# Binding an exposed strand and its flanking surfaces on PqqD

An exposed β-strand offers backbone groups that need hydrogen-bond partners, while the side chains around it may be oily, polar or charged. A binder must suit all of them in a single geometry. That was the problem posed by Coenzyme PQQ synthesis protein D (PqqD) from Alphaproteobacteria, approached here with an 89-residue minibinder. All structures and binding outcomes below were predicted by computation, and none was measured in an assay.

Target sequence: MTENPGKPIYVRANVQGSMLGDEIVFFDERAGKYFATGSVGADIWNLLVDPMDIDGICAALMEAYEVDHETCYGQVIHFLKKMEEANLIVLRSTV

Starting binder sequence: MEEEKEILELKLEILLEVIEQLKFEEDPPYPFKKLFEKMEKKSGKKSKIKQNEDGKYELNFIIFENKYELIKYFKRKRKKLKKKLKKLQ

This is the structural model for those sequences.
């Protein structure tokens, strides 16, 4: 049993997003569902062009936006959870 | 004022094209890329639309069970923007 699993690395799934106005929209072919997120979510998606952990995502967002670490971390974790449930990203452990 | 009005008019045009594509394209609505290319030719200002005045931190994620719920969403959004544009007259 691993006592200290590494922080998850968030990686884009093989899904294309489309910018529609100030939002990005995704389509999940398997579920037949659509997802939308605004500017901040699009920034997170753009950051994930390269695999990234939560600390990297929050650092980039805090540079771009006026948000404290606790708020950023909590909201981003929740958002990434939703994206994973929607098959838009996958989590990888570092070894 | 003239720049804000122009931005709103462009947003309305994009939303109309999105709604029409969702109504008449087969599932999946491939390709949104084609739609963007068409809109770029019309405006030449794709990057300016992305760069809005909203600067504030707001992180949302909206799930639509099907394309018709997404169409409804964009129709509501278009209606709001039309009201906004009328006020700028």
């Amino acid at each position: 049993m691993t006592e200290n699993p590494g922080k998850p690395i968030y990686v884009r799934a093989n899904v294309q997003g489309s910018m529609l106005g100030d939002e990005i929209v995704f389509f999940d072919e398997r579920a037949g569902k659509y997802f939308a997120t605004g500017s901040v979510g699009a920034d997170i998606w753009n950051l994930l062009v390269d695999p990234m952990d939560i600390d990297g995502i929050c650092a980039a967002l805090m540079e771009a936006y006026e948000v404290d670490h606790e708020t950023c971390y909590g909201q981003v974790i929740h958002f990434l959870k939703k994206m994973e449930e929607a098959n838009l990203i996958v989590l990888r452990s570092t070894v | 004022m003239e720049e804000e009005k122009e931005i709103l008019e462009l947003k309305l045009e994009i939303l109309l094209e999105v709604i029409e594509q969702l109504k008449f394209e087969e599932d999946p609505p491939y390709p949104f890329k084609k739609l963007f290319e068409k809109m770029e030719k019309k405006s030449g200002k794709k990057s300016k639309i992305k760069q809005n005045e909203d600067g504030k931190y707001e992180l949302n994620f909206i799930i639509f069970e099907n394309k018709y719920e997404l169409i409804k969403y964009f129709k509501r959004k278009r209606k709001k923007l039309k009201k906004k544009l009328k006020k700028l007259q």

In the starting model, binder residues I62 to F64 paired with the target strand at Y34 and A36. On one side, the binder loop carrying Y57, L59 and F61 lay against the target's helices. On the other, the binder's helices covered target S18 to E23. Each trial modified the working design, meaning the best obtained so far, and was compared with it.

## The paired strand and the adjoining pocket

Trial 1 combined K50F, N60T and F64Y and was disfavored by the calculation. K50 had made no lasting contact, N60 had hydrogen-bonded to target T37 and G38, and F64 had rested on target Y34 and A36. The variant could not be placed reliably on the target, so the cause remained unresolved.

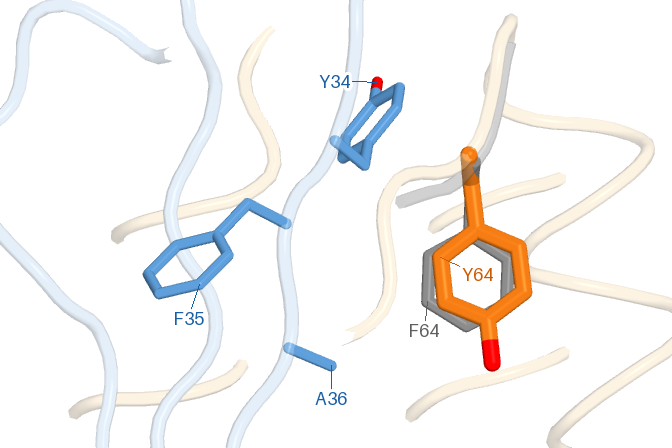
F64Y beside target Y34, F35 and A36, with the old side chain in gray, the new one in orange and target residues in blue. Dashes in these pictures mark polar contacts in a single prediction; the text goes by what most predictions agree on, which may be fewer bonds.

In trial 2, L59S alone gave a much lower predicted affinity. The leucine had occupied a largely nonpolar pocket formed by target V40, I44, Q75, V76 and F79, and without it no dependable binding mode emerged. Serine was probably too small and too polar to fill this space.

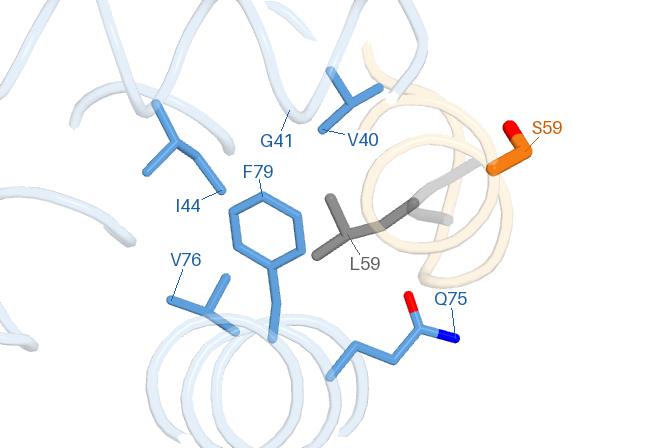
L59S among target V40, I44, V76 and F79, with the variant superimposed on the earlier pose.

With F64L and F74Y in trial 3, the modelled interface improved, and both entered the working design. L64 preserved the backbone pairing with target Y34 but left target A36, against which binder I62 and Y73 now settled. Y74, in the third helix, stayed on target L20. A smaller residue at 64 may have let its neighbors approach, although neither substitution was tested alone.

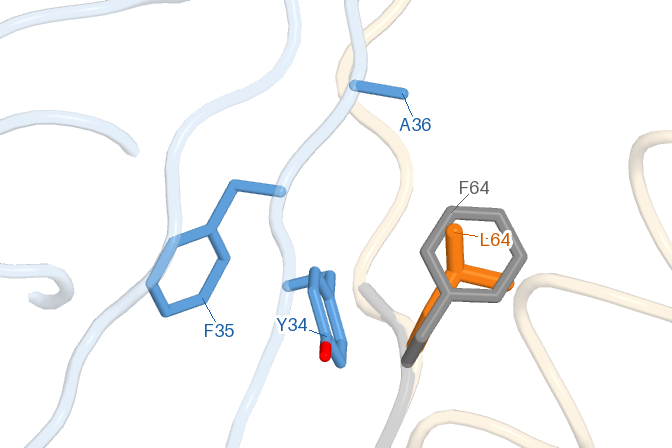
F64L beside target Y34, F35 and A36.

Trial 4, L59Y with N60Y, was computed to be unfavorable. Bulky phenolic rings replaced both the pocket leucine and the asparagine bonded to target T37 and G38. Crowding was a plausible cause, but the bound arrangement was too uncertain to show it.

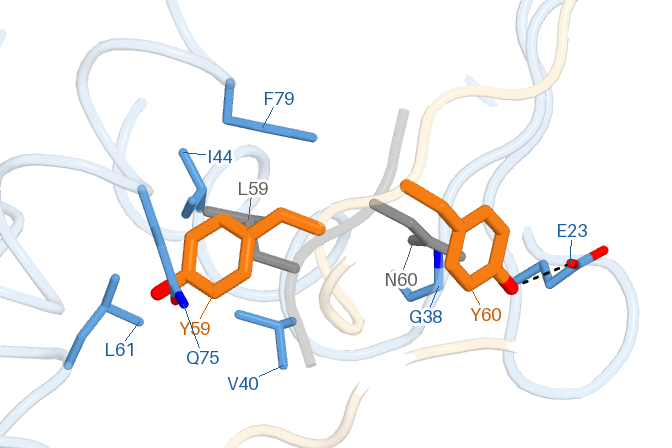
L59Y and N60Y near target G38, V40, I44 and F79.

Trial 5 paired L59Y with K67V and was strongly disfavored by the calculation. K67, in the third helix, had leaned on target Y34, and the new contacts could not be established. The substitution shared with trial 4 suggested that tyrosine suited the pocket poorly, without isolating its effect.

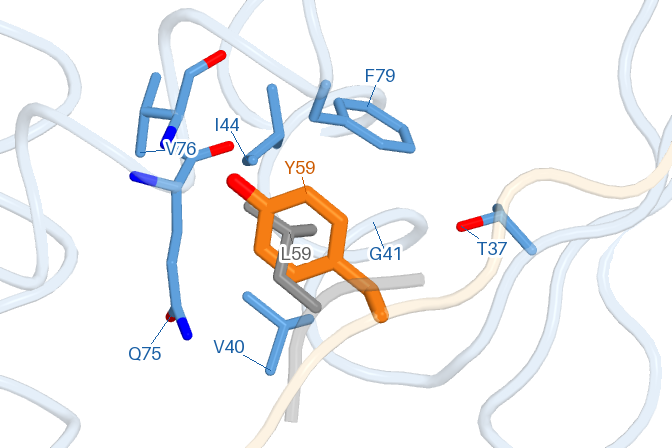
L59Y among target V40, I44, Q75 and F79.

After I49V, E65K and L70Q in trial 6, predicted affinity was far lower. I49 had touched target G21, L70 had covered target Y34, and E65 had formed a salt bridge with target K33. No well-defined complex was obtained. Repulsion between the lysines and added polarity beside the aromatic ring were both possible costs.

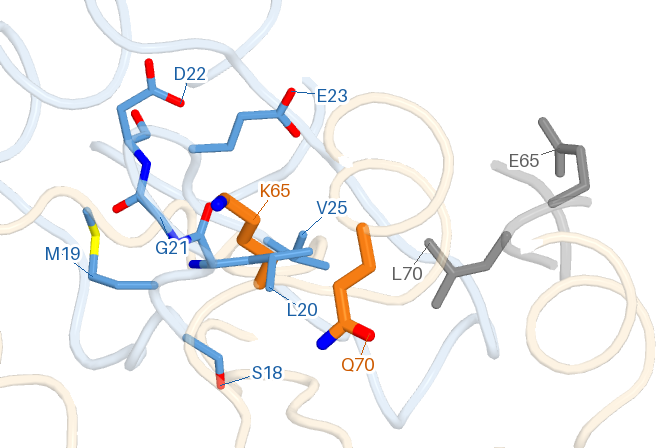
E65K and L70Q superimposed on the earlier pose, with target S18 to E23 and V25.

Trial 7 introduced N60D and K77I and left predicted affinity essentially unchanged. Aspartate, similar in shape to asparagine, kept the hydrogen bonds to target T37 and G38. I77 gave up the salt bridge to target E23, while binder I49 and K50 gained contact with target D43. Gains and losses may have balanced, and neither substitution was retained.

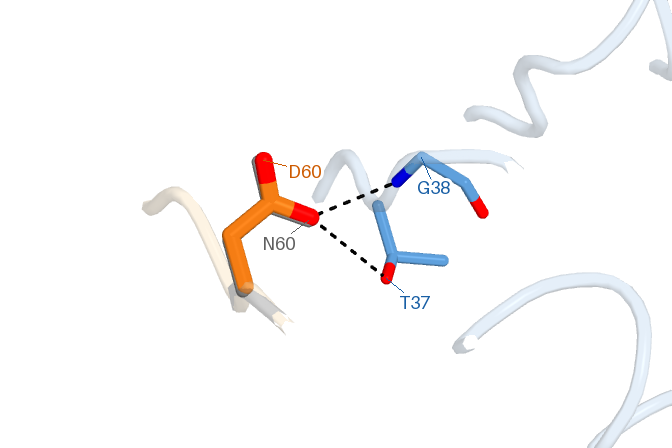
N60D beside target T37 and G38.

K50H, L59H and I62M, in trial 8, were computed to be highly unfavorable. The original residues had met target D22, the pocket and target A36, respectively. With no trustworthy placement for the variant, the loss could not be apportioned among them.

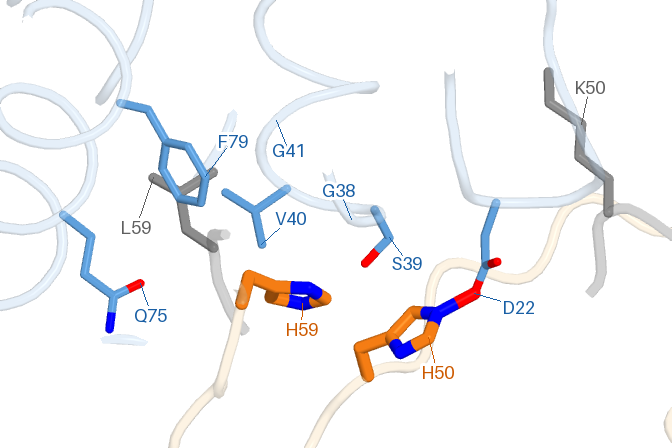
L59H and K50H near target D22, V40, Q75 and F79.

Trial 9 tested L59H by itself, and predicted affinity was again much lower. This substitution was thus sufficient to leave the binding mode undefined. Histidine offers more bulk than serine, but its flat, polar ring probably matched the pocket poorly compared with leucine's branched hydrocarbon.

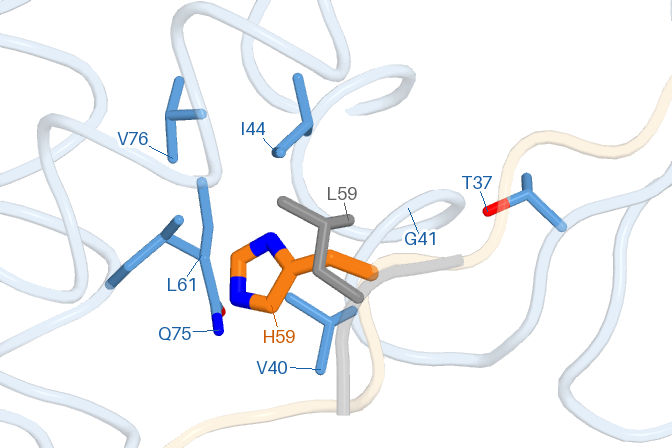
L59H among target V40, I44, Q75 and V76, with the variant superimposed on the earlier pose.

## The loops around the rim

In trial 10, F32L, Y57R and Y74E made the modelled interface deteriorate. F32 had contacted target S18, Y74 had covered target L20, and Y57 had lain on target V40, Y65 and V67 while hydrogen-bonding to Q75. Placing charges against nonpolar surfaces may have been costly, although the variant's position was too uncertain to confirm this.

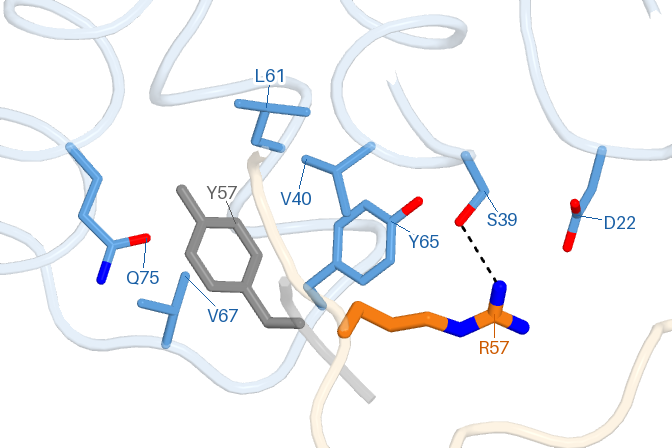
Y57R near target V40, Y65, V67 and Q75.

Trial 11, comprising K50R, N52A and Y57A, was computed to be neutral and was not carried forward. A52 lost the hydrogen bond to target S39, and A57 only grazed target Y65. R50 moved from target D22 to S39 and formed a salt bridge with target D43. Either that pairing compensated, or the shortened side chains had contributed little.

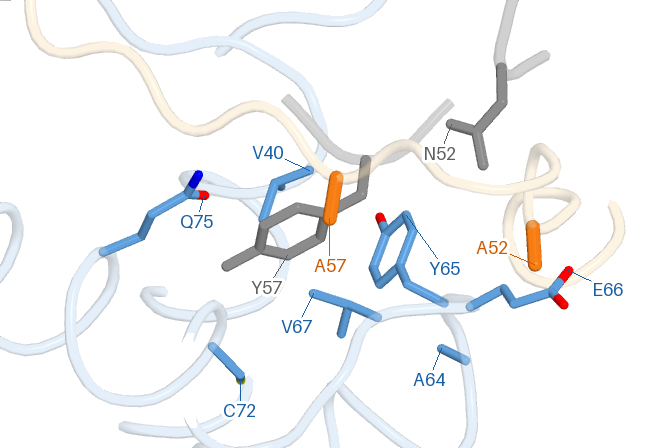
Y57A and N52A with target V40, Y65, V67 and Q75.

The calculation favored S47V with K50A in trial 12, and both joined the working design. Position 47 had no persistent target contact before or after. Whereas K50 had rested against target D22, A50 hydrogen-bonded to it through the backbone and sat against target G38. Elsewhere, binder K33 gained a backbone pairing with target M19. Alanine may have allowed a closer approach, though an indirect effect of V47 remained possible.

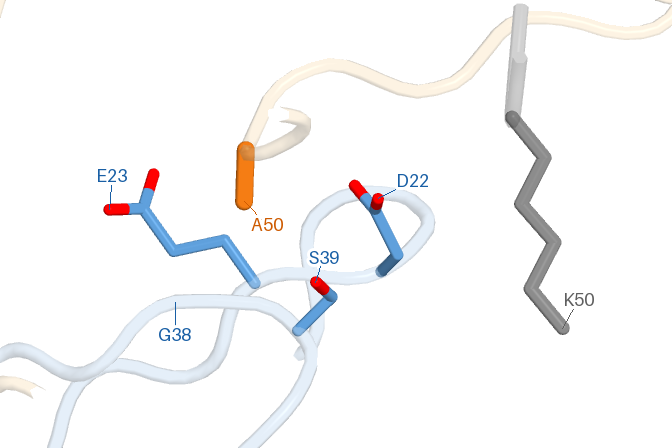
K50A near target D22, G38 and S39, with the old binder superimposed on the new pose.

Y30F and N60F, in trial 13, made no appreciable difference to predicted affinity and were set aside. F30 still touched target Y34 but lost the hydrogen bonds to it and to target S18. F60 kept the backbone bond to target T37 and lay across T37 and G38. Together with N60D, this suggested that the backbone mattered more at position 60 than the asparagine side chain.

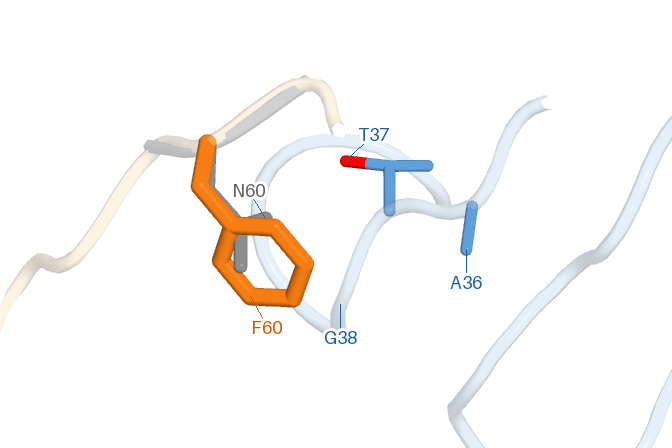
N60F beside target A36, T37 and G38.

## The second helix and the loops on either flank

Trial 14 made the single substitution F36Y, which gave higher predicted affinity and was retained. Both rings, projecting from the second helix, covered target L20 and G21, and binder F32 now also reached target V25. No hydrogen bond from the new hydroxyl to the target appeared, so the contacts explained the gain only partly.

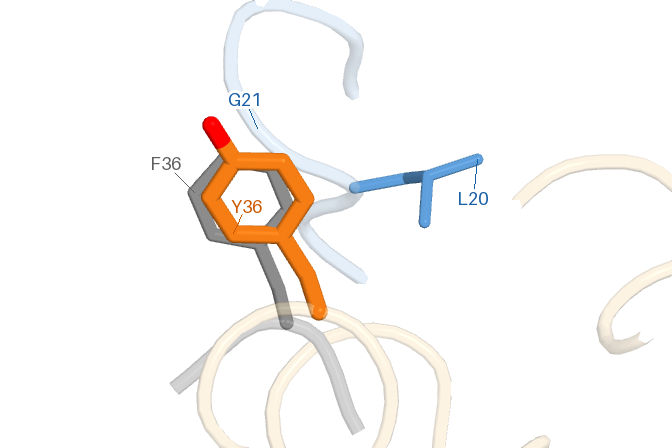
F36Y against target L20 and G21.

In trial 15, M1S, Y57P and F61L were computed to be favorable, and all passed into the working design. Position 1 had no lasting contact, and P57 merely brushed target V40. L61 no longer reached target A86 but remained against target F35, F79, K82, M83 and L88, a mostly nonpolar site suited to leucine. Binder P28 gained contact with target E29, and P29 and Y30 with target F27. A subtle reseating may have outweighed the lost Y57 contacts, but no single substitution could be credited.

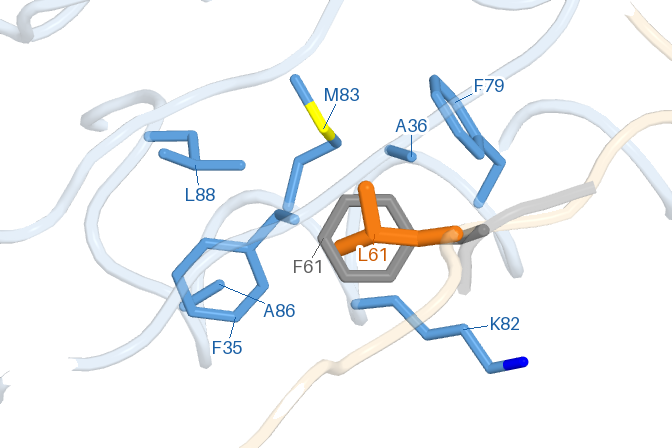
F61L among target F35, F79, K82, M83 and L88.

With K11H and Y36F in trial 16, the modelled interface deteriorated sharply. H11, in the first helix, made only glancing contact with target L20 and G21, where lysine had made no stable contact. F36 withdrew from those residues and scarcely reached target M19, and binder F32 lost target V25.

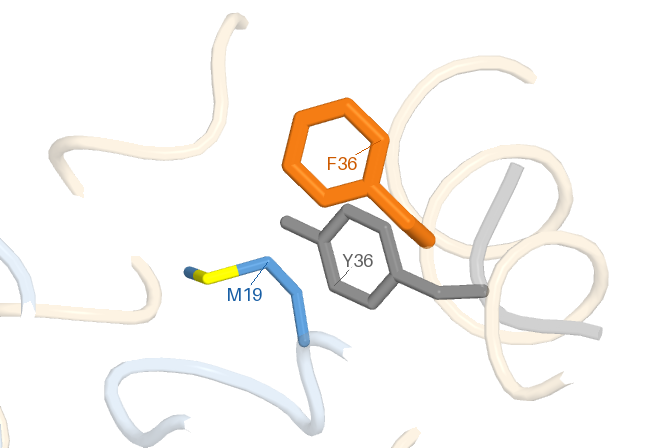
Y36F near target M19, with the old binder superimposed on the new pose.

Trial 17 isolated Y36F, and predicted affinity was far lower. The ring still covered target L20 and G21, but the binder loop from P28 to Y30 lost its contacts with target F27 and E29. In agreement with trial 14, the hydroxyl mattered, perhaps by helping to position the binder, although the local contacts offered no explanation.

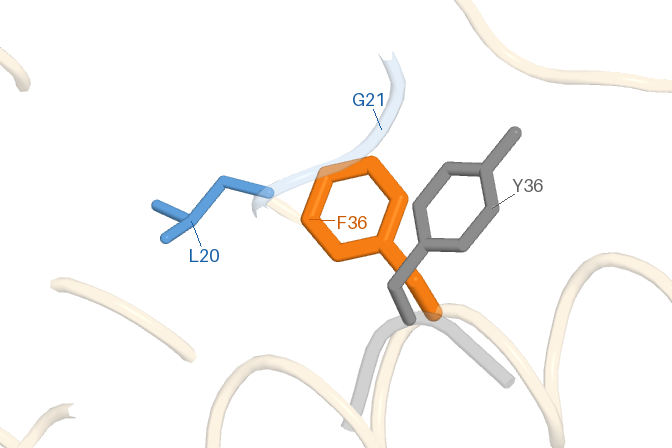
Y36F against target L20 and G21.

Trial 18 combined K11H, F32M and K77M, which the calculation strongly disfavored. F32 had spanned target S18, L20, V25 and F27, whereas methionine only skimmed S18. M77 touched target E23 without the former salt bridge, and H11 remained marginal. The binder shifted and lost its backbone pairing with target M19. A flexible chain may have been a poor replacement for the broad ring, but the lost charge could also have contributed.

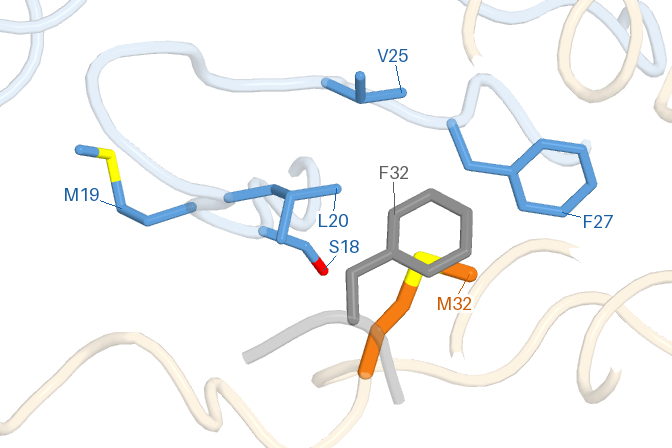
F32M with target S18, L20, V25 and F27.

In trial 19, P28V, I62Q and I63E were computed to be markedly unfavorable. V28 left target F27 and E29, and Q62 kept its backbone bond to target A36 but lost the packing there. E63 stayed on target F35 and added a salt bridge to target K33, yet the binder moved and its pairing with target M19 broke. The new charge pair apparently could not offset the loss of nonpolar contact or proline rigidity.

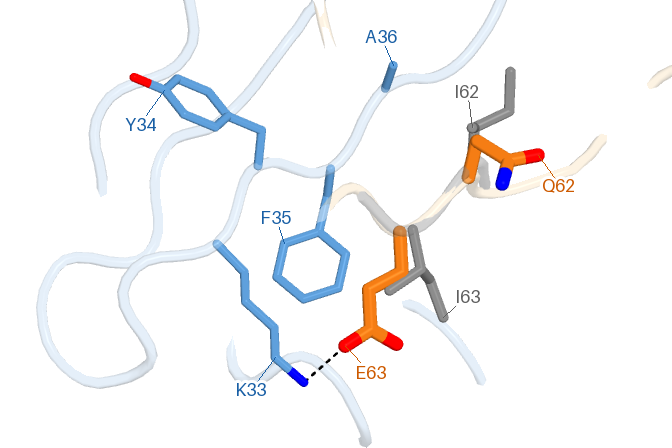
I62Q and I63E along target K33 to A36.

## The interface as a whole

The design from trial 15 was the best overall, with a confidently modelled interface and a predicted affinity far above that of the start. It carried M1S, F36Y, S47V, K50A, Y57P, F61L, F64L and F74Y.

Final binder sequence: SEEEKEILELKLEILLEVIEQLKFEEDPPYPFKKLYEKMEKKSGKKVKIAQNEDGKPELNLIILENKYELIKYYKRKRKKLKKKLKKLQ

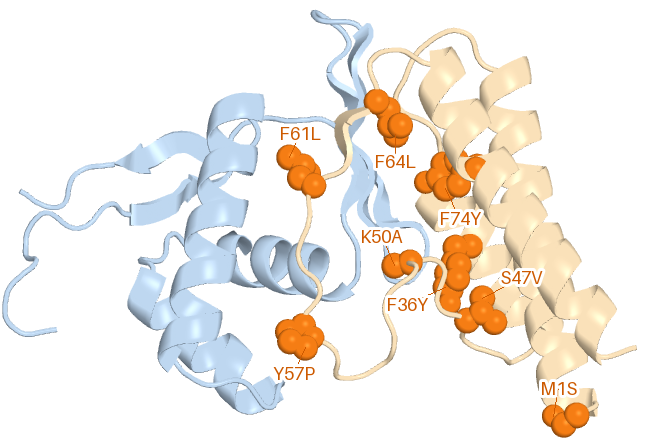
The final complex, with the target in pale blue, the binder in pale orange and side chains that differ from the start as orange spheres.

The predictions favored a nonpolar binder strand, I62, I63 and L64, paired along target Y34 to A36 and supported on both flanks. The clearest preferences, each shown by single substitutions, were leucine at 59 in the pocket around target V40 and F79, and tyrosine over phenylalanine at 36 against target L20 and G21. Combined substitutions gave less direct support to leucine at 61, alanine at 50, aromatic rings at 32 and 74, and glutamate at 65 opposite target K33. Positions 57 and 60 accepted quite different side chains in some combinations.

The calculations argued most firmly against serine or histidine at 59 and against removing the hydroxyl at 36. More tentatively, they disfavored tyrosine at 59, polar replacements at 62, 63 and 70, and a positive charge facing target K33.